The surface this nanobody covers is a mostly helical patch, with an adjoining loop, on a DUF3310 domain-containing protein from Campylobacter. Every structure and binding effect described here is a model prediction, and none should be taken as an experimental finding.

The target sequence, possibly one domain of the protein, is: MSIDYINKPPHYQAFGFESIKMVNIIVKEITWNGCVAAYVFNAIKYCIRAKYKNNFNQDKEKALFYIKAIIKEYEKNKNKSIKNTYKFEDIIKIENYLQRIAEKDKKLSKILKEIINENFLLAQQLIKKY

The starting nanobody is: QVQLVETGGGSVQAGDSLTLSCAASERGAFNNASGWYRQVPGKEREPVAALSVILGRENYADSVEGRFTISRDNAKNTMYLRMSSLKPEDTAVYYCAAFVYVSYGSTRTYWGQGTQVTVSS

Co-folded model of the target and the binder:
């Protein structure tokens, strides 16, 4: 049985295997706080989902909730960063994913880039304007 | 089509430095992600260094971290690998790669023909 590509283009499935693979690359490096790993997972999830049908504002508010939680945890642990822990292959995978998102939604791709780069205050601002 | 040409290889002694260059035929070839790989005869080509423009990051194989530096010069459409504190284990053919996004999840990889680096004891 073939997948119905006409009625289900890739990005409207909200949060599929490709998104999970990308987010797993990121959150596996957050070993210092399992709650922060969960907050990052959910912030990205709700950003990706936000323009999917009639839950835009609700998902945007959920993303902002998790971004605020991340910011609070990083303020308590100012010396924590995962930017330099990614392997070569993982950086290429993340970049390819961000390019695919940018093809259809440049604003979303930039939000995700800033979350991945741990620029959470800028990500918060970009989500508010989204 | 993107063509990549490596230069700067050669024979040096352990402890020496060497800088490899990779010139691209197309403007923007290094605007996404690019990198250096190396291959020892009888082994698989392995990653050495990567540069991600979108993320603003550099990544290195554990065996070269602290010794090698990847960079690019957009005006010259050229990517570099500065290699210092070279070891005999760094002896390999070095390939540059450009990862160019074409659309809908496809990335086309362009490879140079390689440049030999030989490090003697």
């Amino acid at each position: 049985m073939s997948i119905d590509y006409i009625n289900k283009p890739p990005h409207y499935q909200a949060f599929g295997f490709e998104s999970i693979k990308m987010v797993n690359i990121i959150v596996k490096e957050i070993t210092w706080n399992g709650c922060v790993a969960a907050y990052v997972f959910n912030a990205i999830k709700y950003c990706i989902r936000a323009k999917y049908k009639n839950n835009f504002n609700q998902d945007k508010e959920k993303a902002l909730f998790y971004i605020k939680a991340i910011i609070k945890e990083y303020e308590k642990n100012k010396n924590k960063s995962i930017k330099n822990t990614y392997k070569f292959e993982d950086i290429i995978k993340i970049e390819n994913y961000l390019q695919r998102i940018a093809e259809k939604d440049k604003k979303l791709s930039k939000i995700l880039k800033e979350i991945i780069n741990e620029n959470f205050l800028l990500a918060q601002q970009l989500i508010k304007k989204y | 089509q993107v063509q990549l040409v490596e230069t700067g290889g050669g024979s040096v002694q352990a402890g020496d430095s060497l800088t490899l260059s990779c010139a691209a035929s197309e403007r923007g070839a290094f605007n996404n992600a690019s990198g250096w790989y190396r291959q020892v005869p009888g082994k698989e080509r392995e990653p050495v260094a990567a540069l991600s423009v979108i993320l603003g990051r550099e990544n290195y194989a554990d065996s070269v971290e602290g010794r090698f530096t990847i960079s690019r010069d957009n005006a010259k459409n050229t990517m570099y690998l500065r290699m210092s504190s070279l070891k005999p284990e760094d002896t390999a053919v070095y390939y540059c790669a450009a990862f160019v996004y074409v659309s809908y999840g496809s990335t086309r990889t362009y490879w140079g023909q390689g440049t030999q680096v030989t490090v003697s004891s």

Numbering runs sequentially along each chain, without an antibody scheme. At the start, the binder's CDR2 lies across target residues including Y86, E95 and L98, its CDR3 reaches N96, R100 and E103, and its framework rests against F88. Mutations are always in the binder, and each mutant is made from, and compared with, the best design so far.

Is binding increased, decreased or unchanged by Y101Q in CDR3? Decreased, the model predicts. The tyrosine lies against target Q99 and R100 and hydrogen-bonds to E103. Glutamine may suit this spot poorly, but the mutant has no reliable pose to show why, and it is set aside.

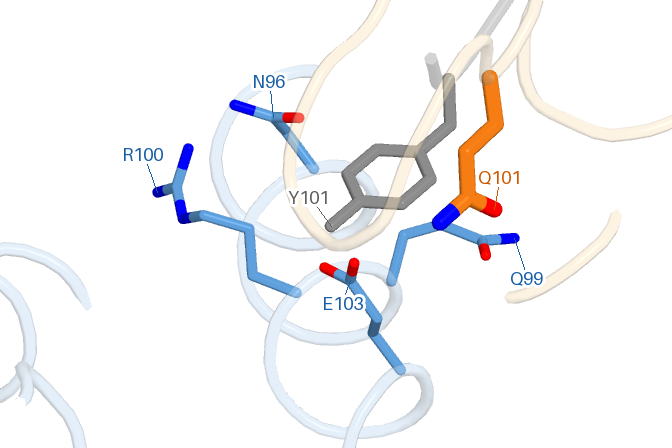
Y101Q, overlaid on the earlier pose near target N96, Q99, R100 and E103, with the old side chain gray, the new one orange and the target's residues blue. The close-ups each come from a single predicted structure, whose polar contacts are dashed; the description keeps to bonds found in a majority of the models.

With S103I and G105Y in CDR3, would the binder lose its grip? No, its predicted grip stays about the same. Binder S103 only grazes target E103, and isoleucine finds no lasting partner. G105 skims target N96 and R100, whereas tyrosine packs against E18 and Y97. The new packing brings no net gain, so neither mutation is kept.

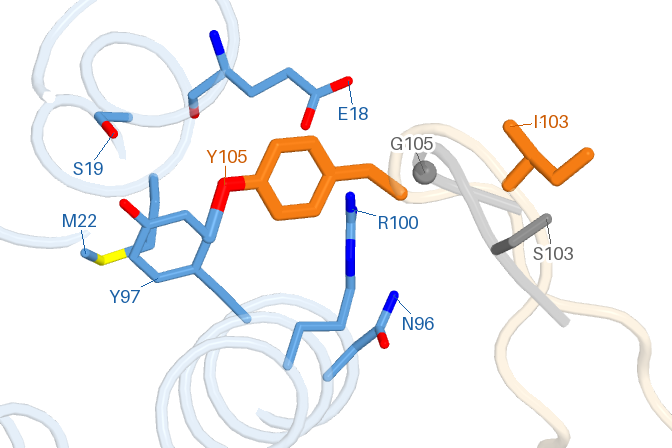
S103I and G105Y near target E18, N96, Y97 and R100.

Does R57N in CDR2 make the binder stickier? No, it is predicted to be less sticky. The arginine rests against target Y86, and the mutant cannot be placed with confidence. Asparagine is probably too short to cover the ring in the same way, so arginine stays.

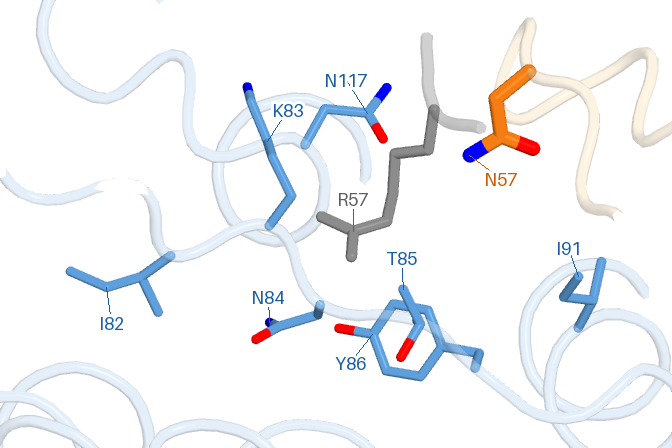
R57N near target K83, N84 and Y86.

What would you expect from L55F in CDR2 together with Y101M in CDR3? Probably weaker binding, according to the model. Binder L55 nestles among target I94, L98 and I116, with a backbone hydrogen bond to N117. A rigid ring may fit there less well, but methionine also gives up the tyrosine's bond to target E103. The pose becomes uncertain, neither mutation can be blamed alone, and both are dropped.

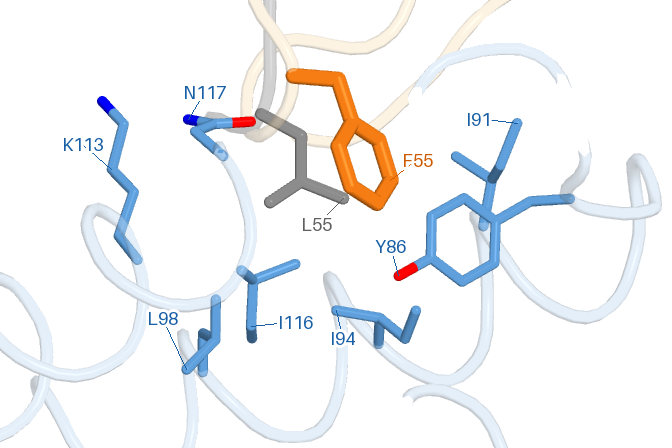
L55F among target I94, L98, I116 and N117.

Which way does affinity move with S52D and R57Y in CDR2? Sharply downward, in the prediction, and the pair is discarded. Binder S52 hydrogen-bonds to target E95, so aspartate would put one negative charge beside another. Tyrosine meanwhile replaces the arginine on target Y86. Repulsion is a plausible cause, though no dependable pose emerges to confirm it.

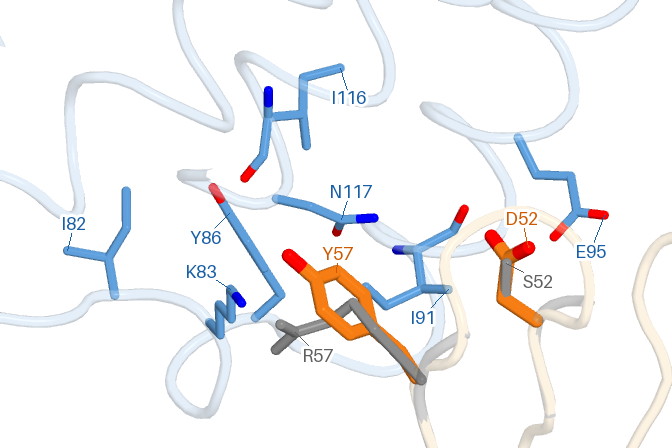
S52D and R57Y, overlaid on the earlier pose near target Y86 and E95.

How would you classify the effect of L55Y in CDR2 with G105D in CDR3? Predicted binding is greatly decreased, and neither is kept. Tyrosine brings bulk and a hydroxyl into the leucine's greasy niche, while aspartate adds charge and restricts the backbone beside target N96 and R100. Either could explain the loss of a trustworthy pose.

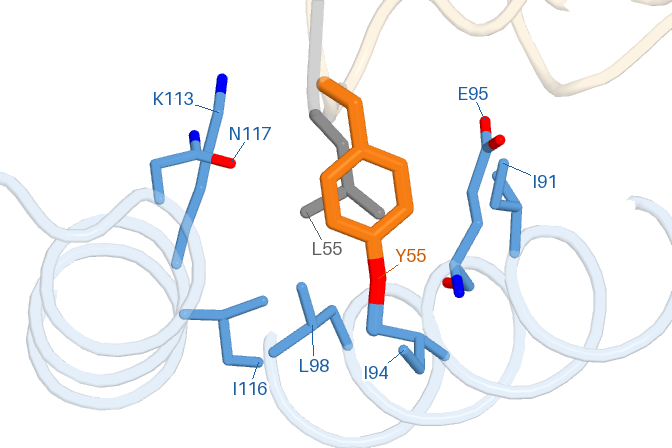
L55Y among target I94, L98, I116 and N117.

Would N32H in CDR1 loosen the binder's hold? No, the modelled hold is about the same. Histidine preserves the asparagine's hydrogen bond to target Q99 and adds packing there, while the backbone of binder L55 gains a bond to target E95. Either polar side chain seems acceptable, and asparagine remains.

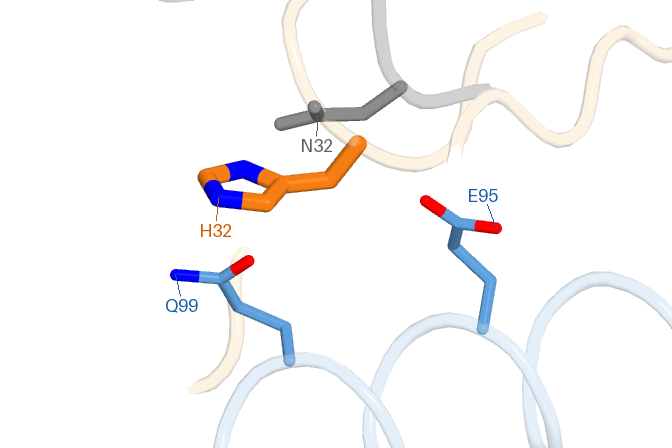
N32H beside target E95 and Q99.

Is the binder stickier with S52R in CDR2? No, far less sticky by prediction. Arginine might seem a natural partner for target E95, yet swapping it for the hydrogen-bonding serine leaves no convincing pose. Together with the aspartate mutant, this suggests that size matters here as well as charge. Serine stays.

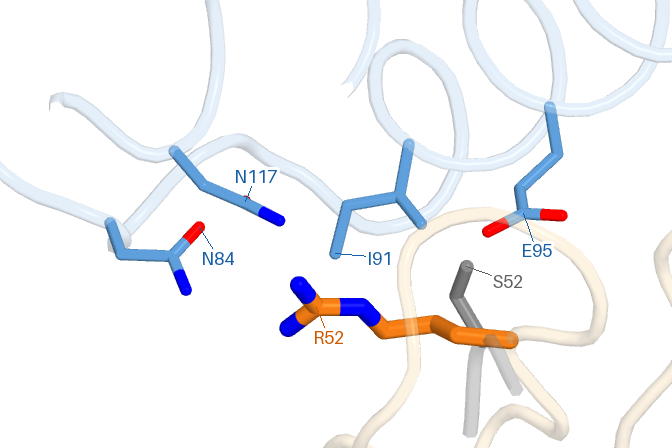
S52R near target I91 and E95.

What should N59L in CDR2 do to the strength of binding? Strengthen it greatly, the model says. Asparagine hydrogen-bonds to the backbone of target Y86 and touches I91, whereas leucine packs against both F88 and I91. Covering these hydrophobic side chains apparently outweighs losing that bond and the one from binder N32 to target Q99. This becomes the best design so far.

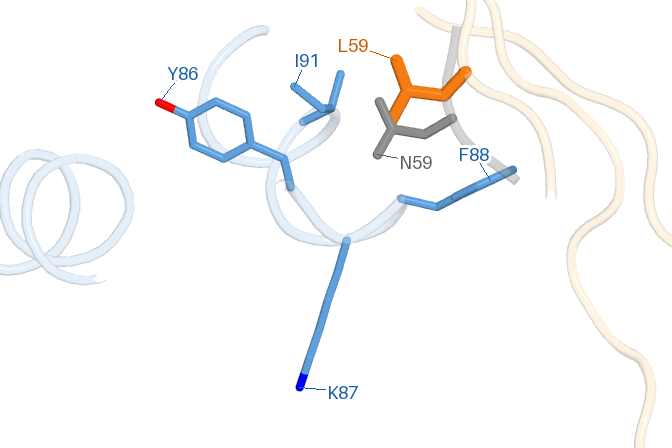
N59L beside target Y86, F88 and I91.

In which direction do V53L in CDR2 and Y104G in CDR3 move affinity? Downward, as computed. Position 53 goes from brushing target E95 to bonding with it through the backbone. Position 104 loses its backbone bond to target E103 and only grazes R100. Glycine may leave the loop too floppy, but the effects are not separated, and both mutations are dropped.

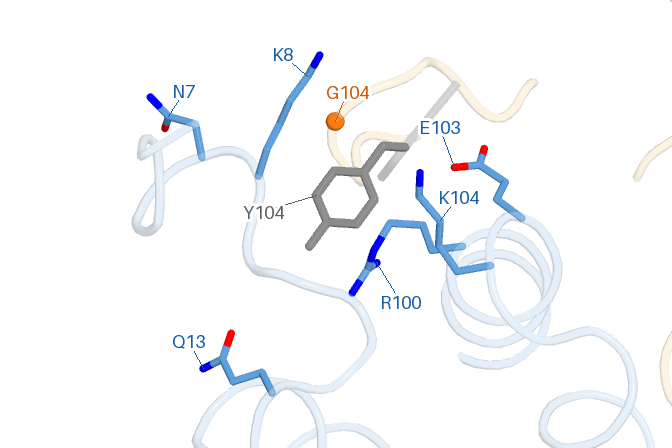
Y104G near target R100, E103 and K104.

Do I54A in CDR2 and Y101S in CDR3 increase binding, decrease it or leave it unchanged? They increase it, in the model. Alanine keeps the isoleucine's backbone bond to target E95 and its packing on E95 and L98, giving up Q99. Serine trades the tyrosine's broad contact and its bond to target E103 for hydrogen bonds to N96 and, through the backbone, R100.

New backbone bonds also join binder N31, V102 and S103 to target Q99, R100 and N96, respectively. Smaller side chains may let the loops settle closer to the helix, though the credit belongs to the pair. Both are carried forward.

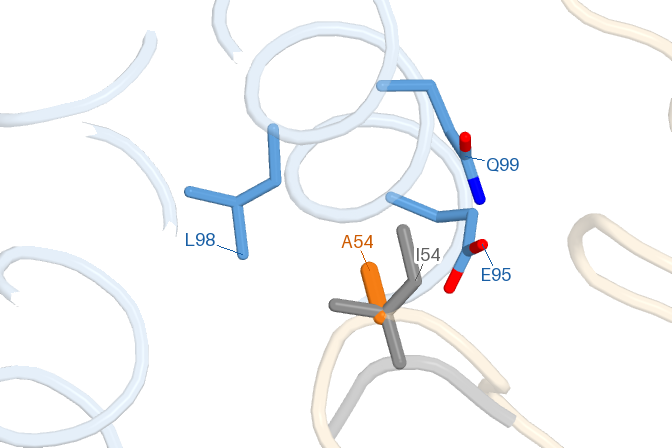
I54A beside target E95, L98 and Q99.

If A33T is made in CDR1, does the grip slip? Yes, the predicted grip loosens greatly. Alanine simply packs against target E95. Threonine hydrogen-bonds to it and touches I92, and binder Y37 reaches target F88. However, binder N31 and S103 lose their backbone bonds, and A54 leaves target L98. The branched side chain may wedge the loops away, so alanine stays.

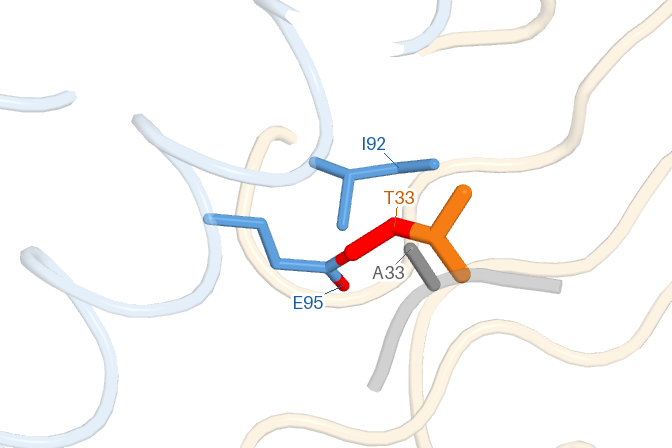
A33T beside target I92 and E95.

Does T107A in CDR3 give a stickier binder? No, a less sticky one is predicted. Alanine lacks the hydroxyl that bonds to target N96. The backbone bonds of binder V102 and S103 vanish too, along with Y104's packing on target Y97. Threonine may help hold the whole loop in shape, and it is retained.

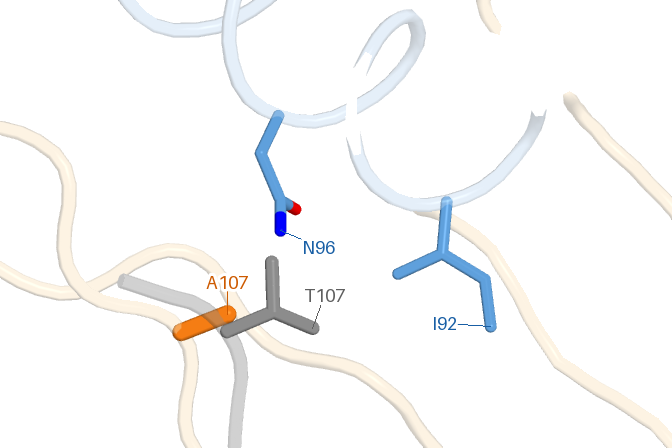
T107A near target I92 and N96.

What, if anything, would you expect S103G in CDR3 to do? Probably weaken binding, going by the prediction. Serine bonds to target N96 through its backbone, yet glycine makes no steady contact. Binder V102 also loses its bond to target R100, and Y104 leaves E18 and Y97, although A54 gains contact with Q99. Added flexibility likely unsettles the loop, so serine stays.

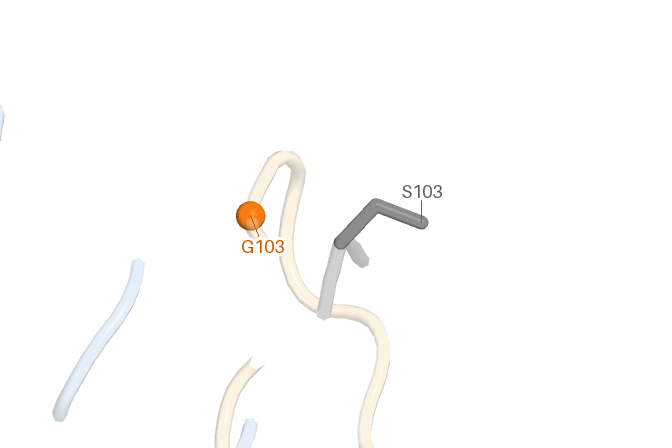
S103G, with no target residue close enough to be drawn.

Where does affinity go with A33G in CDR1 and S52D in CDR2? Far downward, by the model's estimate. Both original residues meet target E95. Glycine removes the methyl group that packs there, and aspartate again sets like charges together. With no credible pose, their shares of the loss are unknown, and neither is kept.

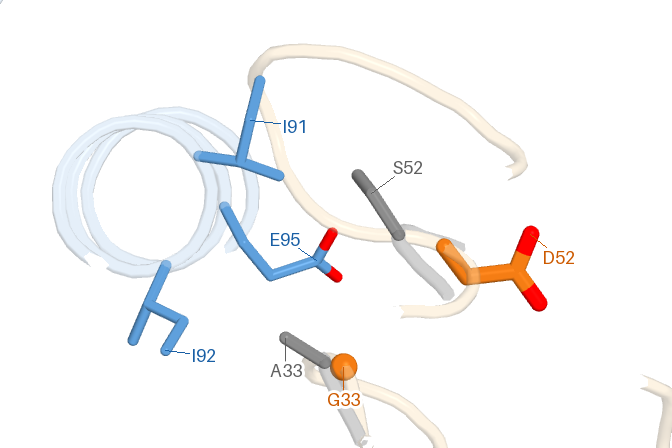
A33G and S52D, overlaid on the earlier pose near target I91, I92 and E95.

How would you class the effect on binding of G56E in CDR2 with Y104W in CDR3? Increased, by prediction. Glycine has no regular partner, while glutamate forms a salt bridge with target K113, which binder L55 now touches too. Tryptophan keeps the tyrosine's packing on target E18, Y97, R100 and I101, and its larger ring extends to Y12.

Binder R57 lets go of target K83, and T107 loses its bond to N96, so that bond is evidently dispensable here. Charge pairing and wider packing may both contribute, and this mutant becomes the best design so far.

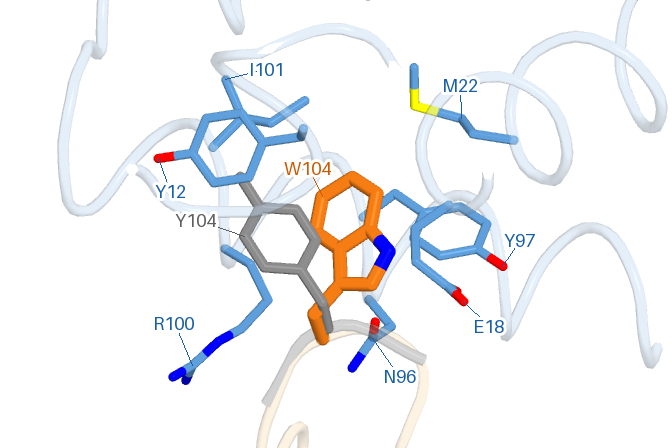
Y104W among target Y12, E18, Y97, R100 and I101.

Would the binder lose grip with N32H in CDR1 and L59N in CDR2? No, the computed grip is about the same. Histidine packs on target E95 and Q99, which asparagine hardly reaches. Position 59 gives up target Y86 and F88, keeps I91 and bonds to the backbone of K83. Binder R57 regains K83, while W104 loses target Y12. Given leucine's earlier benefit, these changes may offset one another, or leucine may matter less in this setting. Neither mutation is adopted.

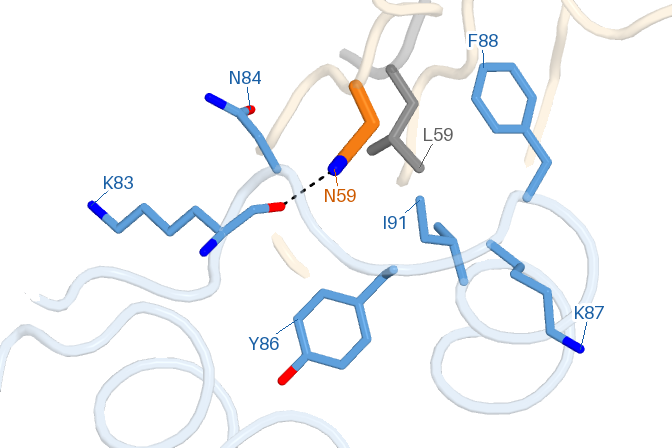
L59N near target K83, Y86, F88 and I91.

The best design overall carries I54A, G56E, N59L, Y101S and Y104W. It is predicted to bind far better than the start, with a confidently modelled interface.

Its sequence is: QVQLVETGGGSVQAGDSLTLSCAASERGAFNNASGWYRQVPGKEREPVAALSVALERELYADSVEGRFTISRDNAKNTMYLRMSSLKPEDTAVYYCAAFVSVSWGSTRTYWGQGTQVTVSS

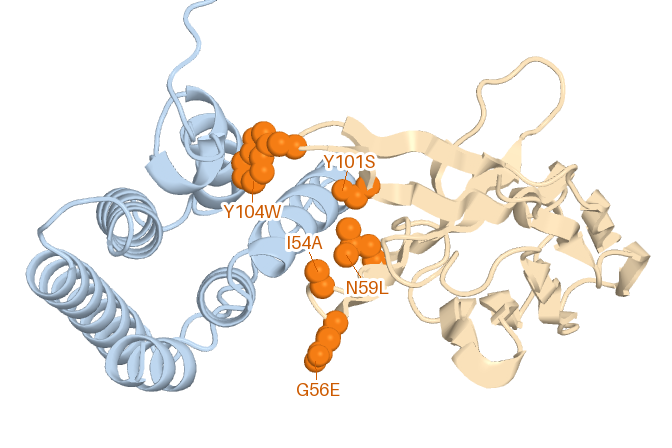
The final complex, with the target pale blue, the binder pale orange and side chains that differ from the start as orange spheres.

What, then, does this target want from a binder? The predictions favor small side chains along its central helix: binder A33, S52 and A54 around target E95, and S101 at N96, with alanine 54 and serine 101 supported only as a pair. These appear to leave room for backbone hydrogen bonds to target E95, N96, Q99 and R100.

Around that polar center, the predictions favor hydrophobic cover: binder L55 among target I94, L98 and I116, L59 with framework P47 and A50 at target F88, and F99 on target I92. Binder R57 supplies a long side chain over target Y86. An acid at binder 56 facing target K113 and a large aromatic at binder 104 over target Y97 and its neighbors are favored together.

They argue against charged replacements at binder 52, threonine at 33, asparagine at 57, glutamine at 101, glycine at 103 and alanine at 107. Aromatics at 55 and glycine at 104 also look risky, though they appear only alongside other mutations. Above all, the predictions favor new contacts that leave the loops' existing backbone bonds to the helix largely intact.